Engineer: Which surface of the target does this antibody Fv cover? The target is a PspA-associated domain-containing protein from Pseudomonadota, and the sequence may be just one domain of it.
Target: MIIRSFGHGQCELPEMHASALEMLDRRLLNALTTDDRSGYDQALIELHDLLDRNATPVPDDYLGTSDVIVPERGTDFAEAVALVLHGDIVQVST
Starting design, VH and VL: VH: QVQLVQSGAEVKKPGASVKVSCKASGYTFTDYSLSWVRQAPGQGLEWMGWIEIDFDITNYAQKLQGRVTMTTDTSTSTAYMELRSLRSDDTAVYYCARFPNSDSSGLSLWGRGTLVTVSS VL: DIQMTQSPSSVSASVGDRVTITCRASQGISNYLAWYQQKPGKAPKLLIYAASSLQSGVPSRFSGSGSGTDFTLTISSLQPEDFATYYCQQFKKHPLTFGGGTKVEIK

Analyst: Mostly a helical face. Helix residues E15, M16, H17, S19, A20, M23, L24 and R27 line up with E46, D49, L50, R53 and N54, and the loop residues P14 and T56 sit at the edges. So there is a greasy strip of methionine, leucine and alanine, bordered by acids and two arginines. Numbering runs straight along each chain. Everything said here about structure or binding is computed, and nothing has been measured. For the starting design, the model finds no reliable placement on the target.

Engineer: The first mutant pairs S102Q in CDR-H3 of VH with K92Y in CDR-L3 of VL. Neither old residue has a dependable contact. If we make both, do we lose predicted affinity?

Analyst: No, we gain it, and both substitutions are carried into the working design. In the model, VH Q102 forms a backbone-to-backbone hydrogen bond with the target's R53. VL Y92 lies against P14 and E15, hydrogen-bonds to E15, and pairs by backbone with E15 and M16. Tyrosine offers both a ring and a polar hydroxyl, which probably suits this mixed patch, but the pair doesn't say which substitution matters.

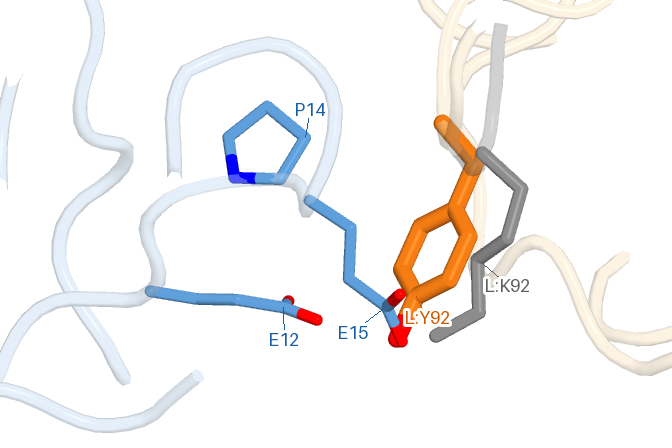
VL K92Y near the target's E12, P14 and E15, with the old side chain in gray, the new one in orange and the target's residues in blue. Throughout, dashed lines are the polar contacts of just the one model drawn; some don't hold up in repeat predictions, and the text doesn't count them.

Engineer: Now take Y92K in VL alone, leaving VH Q102 in place. Y92 has the contacts with P14, E15 and M16 you just described. Say whether Y92K raises predicted binding.

Analyst: It doesn't; it is predicted to lower it, so Y92 stays. The model gives K92 no dependable position, so there are no new contacts to read. Lysine's positive charge should be welcome near E15, but it lacks the ring, and that may be the cost in this setting. This mutant does isolate position 92: with Q102 present, tyrosine is favored over lysine.

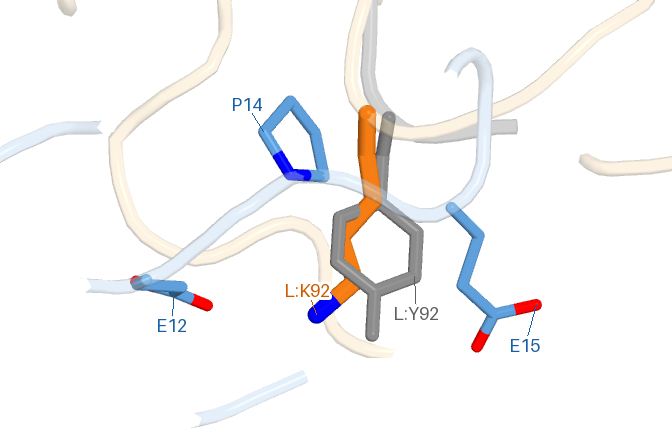
VL Y92K laid onto the earlier design's pose, with the target's E12, P14 and E15.

Engineer: Next is D103S in CDR-H3 of VH. D103 only grazes the target's R53. Would D103S help or hurt the predicted interaction with the target?

Analyst: Neither, really; predicted binding is about the same, and the working design keeps D103. S103 makes similarly slight contact, with R53 and N54. An acid near an arginine sounds useful, but here the contact is probably too marginal for its loss to matter.

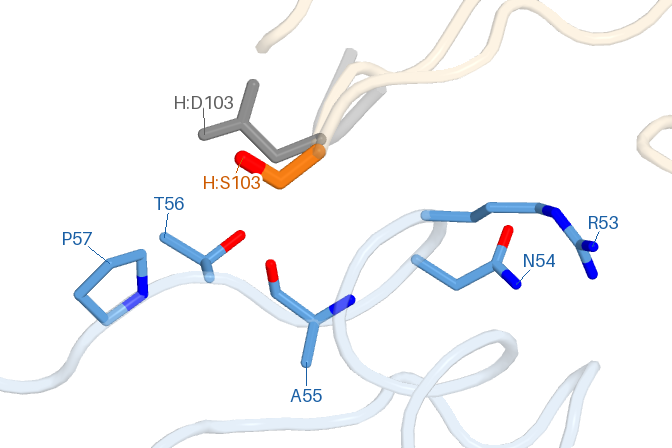
VH D103S near the target's R53, N54, A55, T56 and P57.

Engineer: Then F55Y in CDR-H2 of VH, together with Y92L in VL. F55 rests on the target's M23 and L24, while Y92 still holds P14, E15 and M16. If we make this pair, do we lose predicted affinity?

Analyst: Yes, affinity is predicted to fall, and neither substitution is kept. Neither new residue is placed reliably, so the contacts can't explain the result. Leucine has no polar group to offer E15, and tyrosine puts a hydroxyl where F55 met greasy side chains. Either could contribute; the pair doesn't separate them.

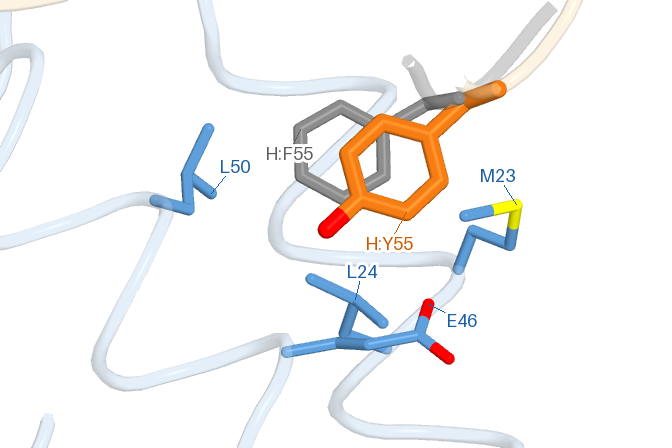
VH F55Y laid onto the earlier design's pose, with the target's M23, L24, E46 and L50.

Engineer: What about two neighbors in CDR-L3 of VL, Y92F and K93H? Y92 has its usual contacts, and K93 lies against E15 and forms a salt bridge with it. Say whether the pair raises predicted binding.

Analyst: It doesn't; it lowers it by a wide margin in the predictions, so Y92 and K93 remain. The model finds no trustworthy position for F92 or H93. Phenylalanine drops the hydroxyl, and histidine, mostly uncharged at neutral pH, is a weaker partner for E15 than lysine. Both losses point the same way, but their shares are unknown.

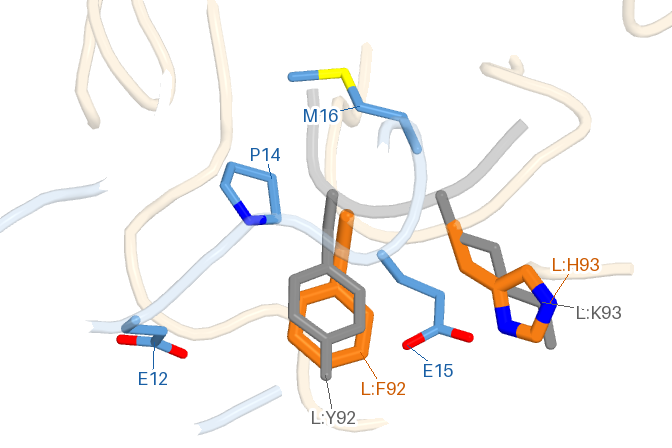
VL Y92F and K93H near the target's E12, P14, E15 and M16.

Engineer: The next mutant combines I57V in CDR-H2 of VH with Y92N in VL. I57 sits on the target's S19, A20 and M23, and Y92 on P14 and E15, with its backbone bonds to E15 and M16. Would these help or hurt the predicted interaction?

Analyst: Hurt, and badly, according to the predictions. The working design is unchanged. Neither V57 nor N92 gets a reliable placement. Valine is smaller than isoleucine and asparagine has no ring, so both offer less surface to the target. Which one does the damage is left open.

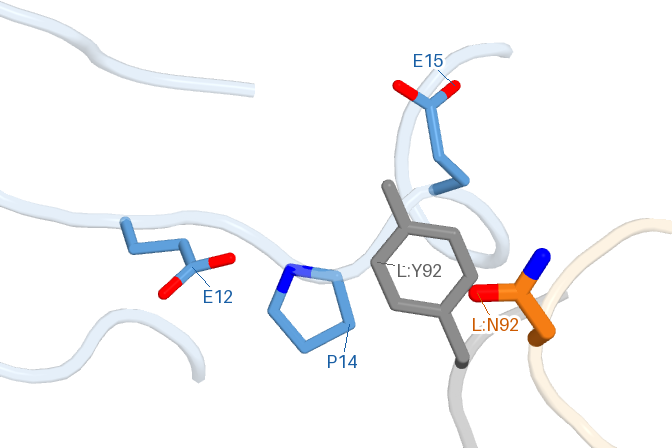
VL Y92N near the target's E12, P14 and E15.

Engineer: Now a single substitution, E52Y in CDR-H2 of VH. E52 hydrogen-bonds to the target's H17. If we make E52Y, do we lose predicted affinity?

Analyst: No, we gain it, and the predicted gain is large. Y52 joins the working design. It keeps a hydrogen bond to H17 and also lies against H17, A20 and L50. An aromatic ring probably suits this mostly nonpolar pocket better than a charged glutamate. Nearby, VH F55 gains a backbone hydrogen bond to R27 and contact with D49 but gives up M23, and VH D54 now sits near D49, a like charge. VL Y32 loses its hydrogen bonds to T56 and the backbone of E12. The substitution is alone, so the gain belongs to it, shifts included.

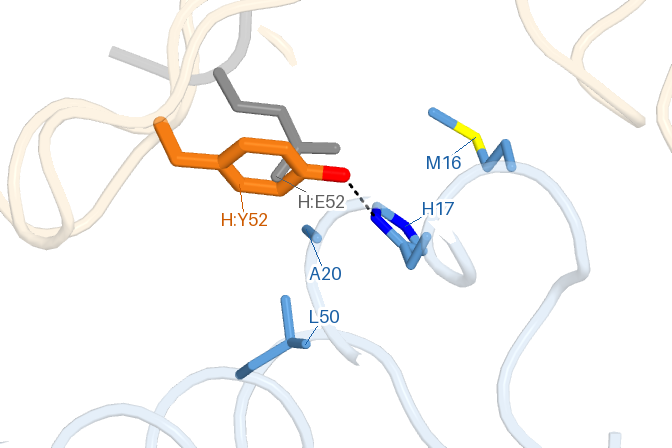
VH E52Y near the target's M16, H17, A20 and L50.

Engineer: Staying in CDR-H2 of VH, consider Y52R with D56T. Y52 has the H17, A20 and L50 contacts, and D56 just brushes R27. Say whether the pair raises predicted binding.

Analyst: It doesn't; predicted binding drops sharply, and Y52 and D56 stay. Neither R52 nor T56 is placed with any confidence. Arginine brings a full charge and no aromatic ring to a spot beside A20 and L50, which is a likely problem. D56T came along too, so the blame can't be assigned outright.

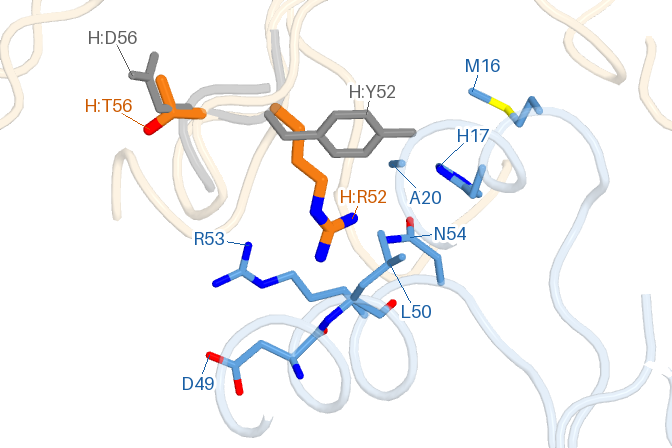
VH Y52R and D56T laid onto the earlier design's pose, with the target's M16, H17, A20, D49, L50, R53 and N54.

Engineer: Next, F99D in CDR-H3 of VH with Y92F in VL. F99 has light contact with the target's M16, H17 and N54. In the present working design, Y92 rests on E15 and bonds backbone to backbone with M16. Would this pair help or hurt the predicted interaction?

Analyst: Hurt; binding is predicted to be worse, and both old residues stay. D99 has no lasting contact with the target, while F92 keeps both of the contacts Y92 had. A charged aspartate is a poor match for M16, so position 99 is a plausible source of the loss, though the missing hydroxyl at 92 can't be excluded.

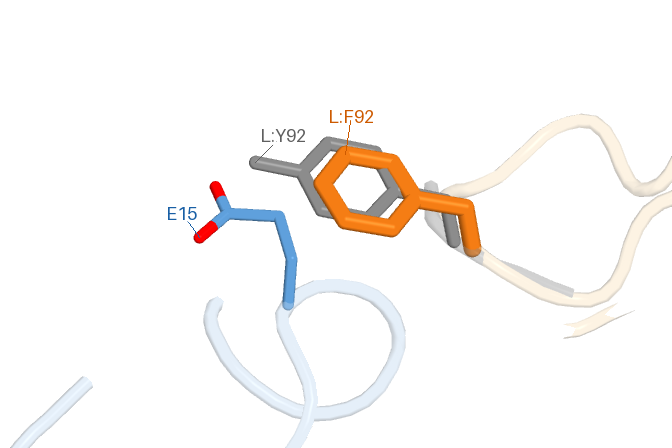
VL Y92F near the target's E15.

Engineer: Now D31Y in CDR-H1 of VH, with Y92K in VL. D31 only skims the target's R53, and Y92 has its E15 and M16 contacts. If we make both, do we lose predicted affinity?

Analyst: No, we gain it, and both are carried forward. Y31 now lies against R53. K92 keeps the E15 contact and the backbone bond to M16, and its neighbor VL K93 also comes to rest on E15. A tyrosine ring can stack on arginine's long side chain, and lysine's charge complements E15, so either could help. Y92K lowered predicted binding earlier, when it was tested alone in a different VH, so its value seems to depend on context.

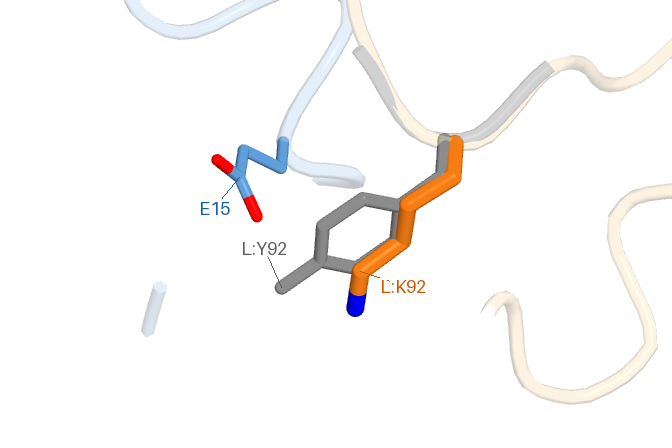
VL Y92K near the target's E15.

Engineer: In CDR-L3 of VL, F91 lies on the target's M16. Say whether F91H raises predicted binding.

Analyst: It doesn't; it is predicted to lower it, so F91 remains. H91 still touches M16, and VH D54 and F55 even pick up contact with R53, so the contact pattern doesn't explain the loss. Histidine is more polar than phenylalanine, which may make it a poorer partner for methionine.

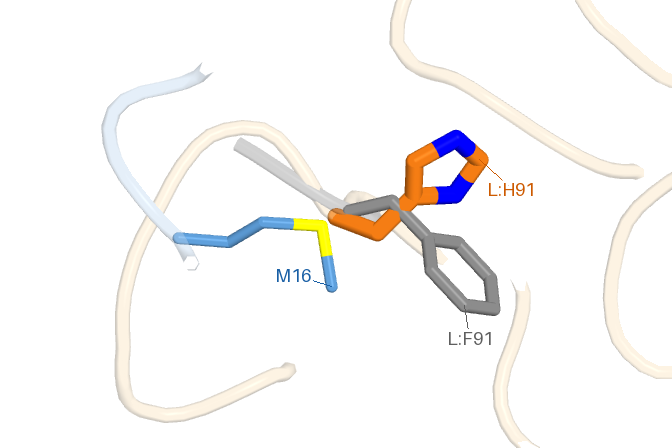
VL F91H near the target's M16.

Engineer: Next, D54P and D56G, both in CDR-H2 of VH. D54 forms a salt bridge with the target's R53 but sits close to D49, another acid. D56 barely reaches R27. Would these help or hurt the predicted interaction?

Analyst: Hurt, by a large predicted margin; the working design keeps both aspartates. Neither P54 nor G56 has a dependable placement. Proline can't replace the charge that pairs with R53, which probably outweighs any relief near D49. The two changes came together, and both could also alter the loop's shape.

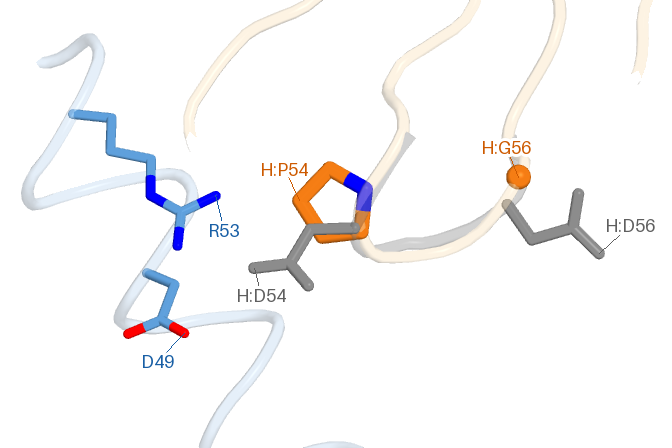
VH D54P and D56G laid onto the earlier design's pose, with the target's D49 and R53.

Engineer: Back to VL F91 and its contact with M16. If we make F91W, do we lose predicted affinity?

Analyst: Yes, predicted affinity falls, and F91 stays again. W91 still rests on M16, but its surroundings suffer: VH W50 loses M16, VL K92 loses its packing against E15, and the side chain of VL H94 loses a hydrogen bond to M16's backbone. Tryptophan is larger than phenylalanine, so it may be crowding its neighbors.

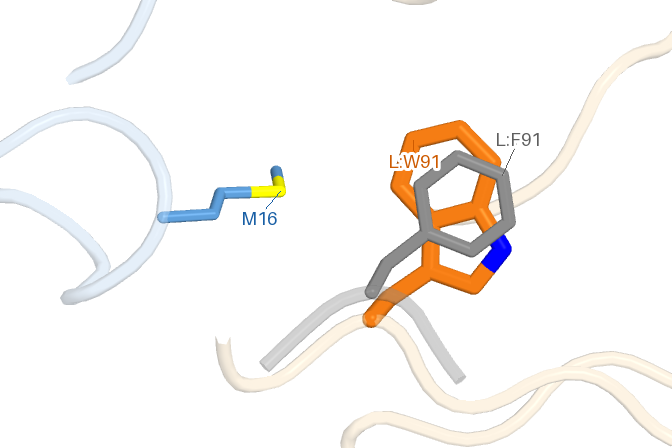
VL F91W near the target's M16.

Engineer: Consider Y31R in CDR-H1 and F55D in CDR-H2, both in VH. Y31 lies against R53. F55 covers L24, E46, D49 and L50, and its backbone hydrogen-bonds to R27. Say whether the pair raises predicted binding.

Analyst: It doesn't; predicted binding falls steeply, and both aromatics are retained. R31 has only slight contact with R53, a like charge. D55 gains a salt bridge with R53 but sits near the acid E46 and loses the leucines, and VH I57 lets go of R27. One new salt bridge apparently doesn't repay those costs, though the pair hides how they divide.

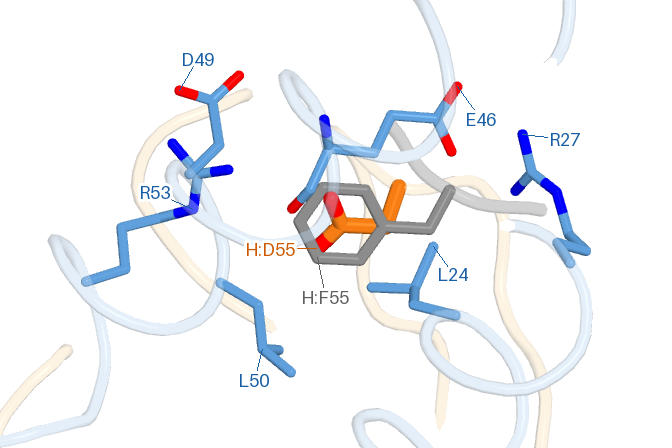
VH F55D near the target's L24, R27, E46, D49, L50 and R53.

Engineer: Now T30Y in CDR-H1 with F55S in CDR-H2, again both in VH. T30 hardly meets R53, and F55 has the broad contacts just listed. Would the pair help or hurt the predicted interaction?

Analyst: Neither, really; predicted binding is about the same, so the working design stands. Y30 reaches R53 no better than T30 did. S55 keeps the backbone hydrogen bond to R27 and some contact with E46 but loses the leucines. Small, uncharged serine is perhaps tolerated because it adds no repulsion near E46, though T30Y could be masking a cost.

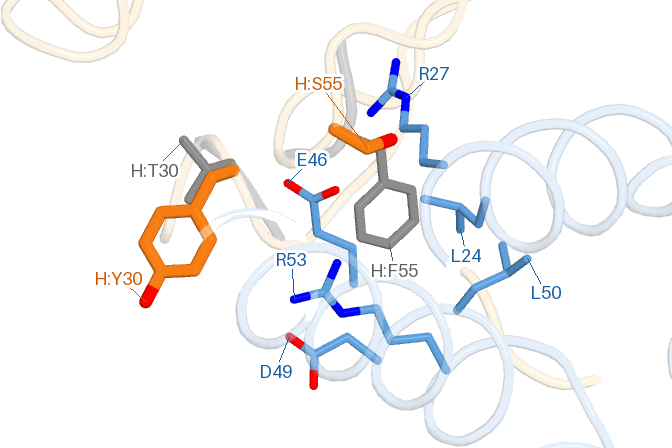
VH F55S and T30Y near the target's L24, R27, E46, D49, L50 and R53.

Engineer: In CDR-H2 of VH, I57 now rests on A20, M23, L24 and R27. If we make I57Y, do we lose predicted affinity?

Analyst: No, affinity is predicted to hold at about the same level, so I57 is kept. Y57 gains a hydrogen bond to S19 and touches S19, A20 and M23, but gives up L24 and R27. VH F55 shifts too, gaining A20 and M23 and losing D49. The gains and losses seem to balance, as tyrosine can serve both the greasy and the polar neighbors.

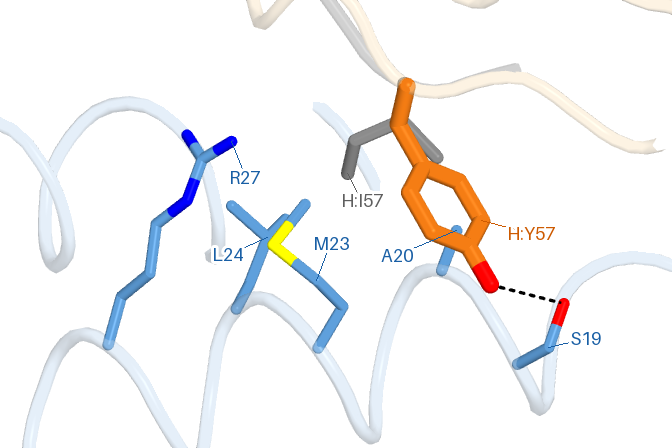
VH I57Y near the target's S19, A20, M23, L24 and R27.

Engineer: Next, F99W in CDR-H3 of VH with L96F in CDR-L3 of VL. Both old residues lie on M16. Say whether the pair raises predicted binding.

Analyst: It doesn't; the predictions show a large loss, and F99 and L96 stay. Neither W99 nor F96 is placed reliably. Both substitutions add bulk around the same methionine, so crowding is a reasonable guess, but the two can't be separated.

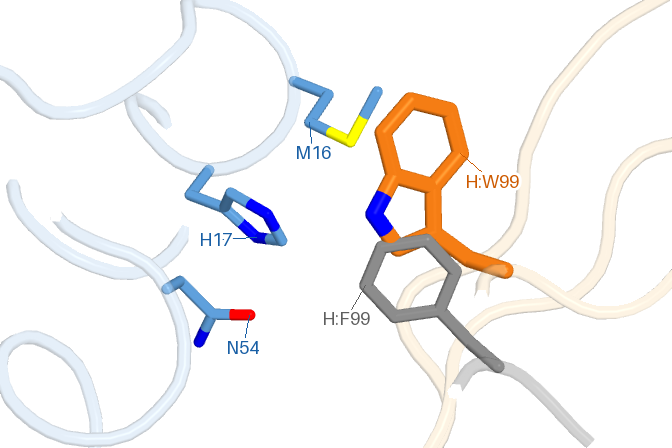
VH F99W near the target's M16, H17 and N54.

Engineer: Consider D54L in CDR-H2 of VH with F91S in CDR-L3 of VL. D54 has its salt bridge with R53 and its uneasy closeness to D49; F91 rests on M16. Would these help or hurt the predicted interaction?

Analyst: Hurt, again by a wide predicted margin, and neither is adopted. No dependable contacts emerge for L54 or S91. Leucine can't form the salt bridge with R53, and serine offers M16 very little surface. Each is a plausible fault, and the pair doesn't rank them.

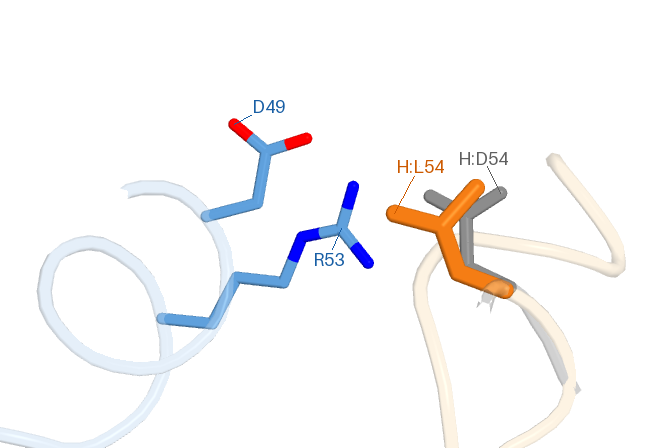
VH D54L laid onto the earlier design's pose, with the target's D49 and R53.

Engineer: So which design stands as the best, and how does it differ from the start?

Analyst: The one reached with D31Y and Y92K. Its VH carries D31Y, E52Y and S102Q; its VL is back to the starting sequence, because position 92 went from lysine to tyrosine and back. Its predicted binding is far better than the start's, and the model now places it with confidence.
Final design, VH and VL: VH: QVQLVQSGAEVKKPGASVKVSCKASGYTFTYYSLSWVRQAPGQGLEWMGWIYIDFDITNYAQKLQGRVTMTTDTSTSTAYMELRSLRSDDTAVYYCARFPNQDSSGLSLWGRGTLVTVSS VL: DIQMTQSPSSVSASVGDRVTITCRASQGISNYLAWYQQKPGKAPKLLIYAASSLQSGVPSRFSGSGSGTDFTLTISSLQPEDFATYYCQQFKKHPLTFGGGTKVEIK

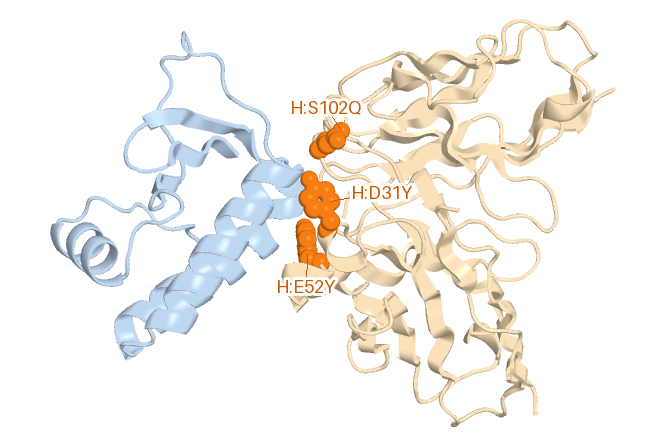
The whole final complex, with the target in pale blue, the binder in pale orange, and the side chains that differ from the start as orange spheres.

Engineer: What does this target want from a binder?

Analyst: The predictions favor an aromatic center with well-placed charges around it. The clearest lesson is tyrosine at VH 52, against H17, A20 and L50: it far outdoes glutamate there, and arginine appears only in a mutant that fares far worse. At VL 91, phenylalanine suits M16; histidine and tryptophan each lower predicted binding on their own, and serine sits in a losing pair.

Other positions carry more doubt, because their substitutions came in pairs. Keep an acid at VH 54 for R53, since both mutants lacking it do far worse. Keep phenylalanine at VH 99 and leucine at VL 96 near M16, and be wary of charge or extra bulk there. Tyrosine at VH 31 looks useful against R53, and arginine looks like a poor choice. Lysine at VL 93 suits E15. At VL 92, tyrosine or lysine can serve, depending on the rest of the design.

Some places are forgiving. VH 57 accepts isoleucine or tyrosine, and VH 103 accepts aspartate or serine. VH 55 is unsettled: serine is tolerated alongside T30Y, but aspartate, near E46, appears in a much weaker mutant. VH Q102 meets R53 through its backbone, so the value of its side chain is unproven. Overall, the predictions favor rings and greasy side chains over the helical strip, positive charge by E15 and negative charge by R53, and they warn against putting charge into the strip or crowding M16.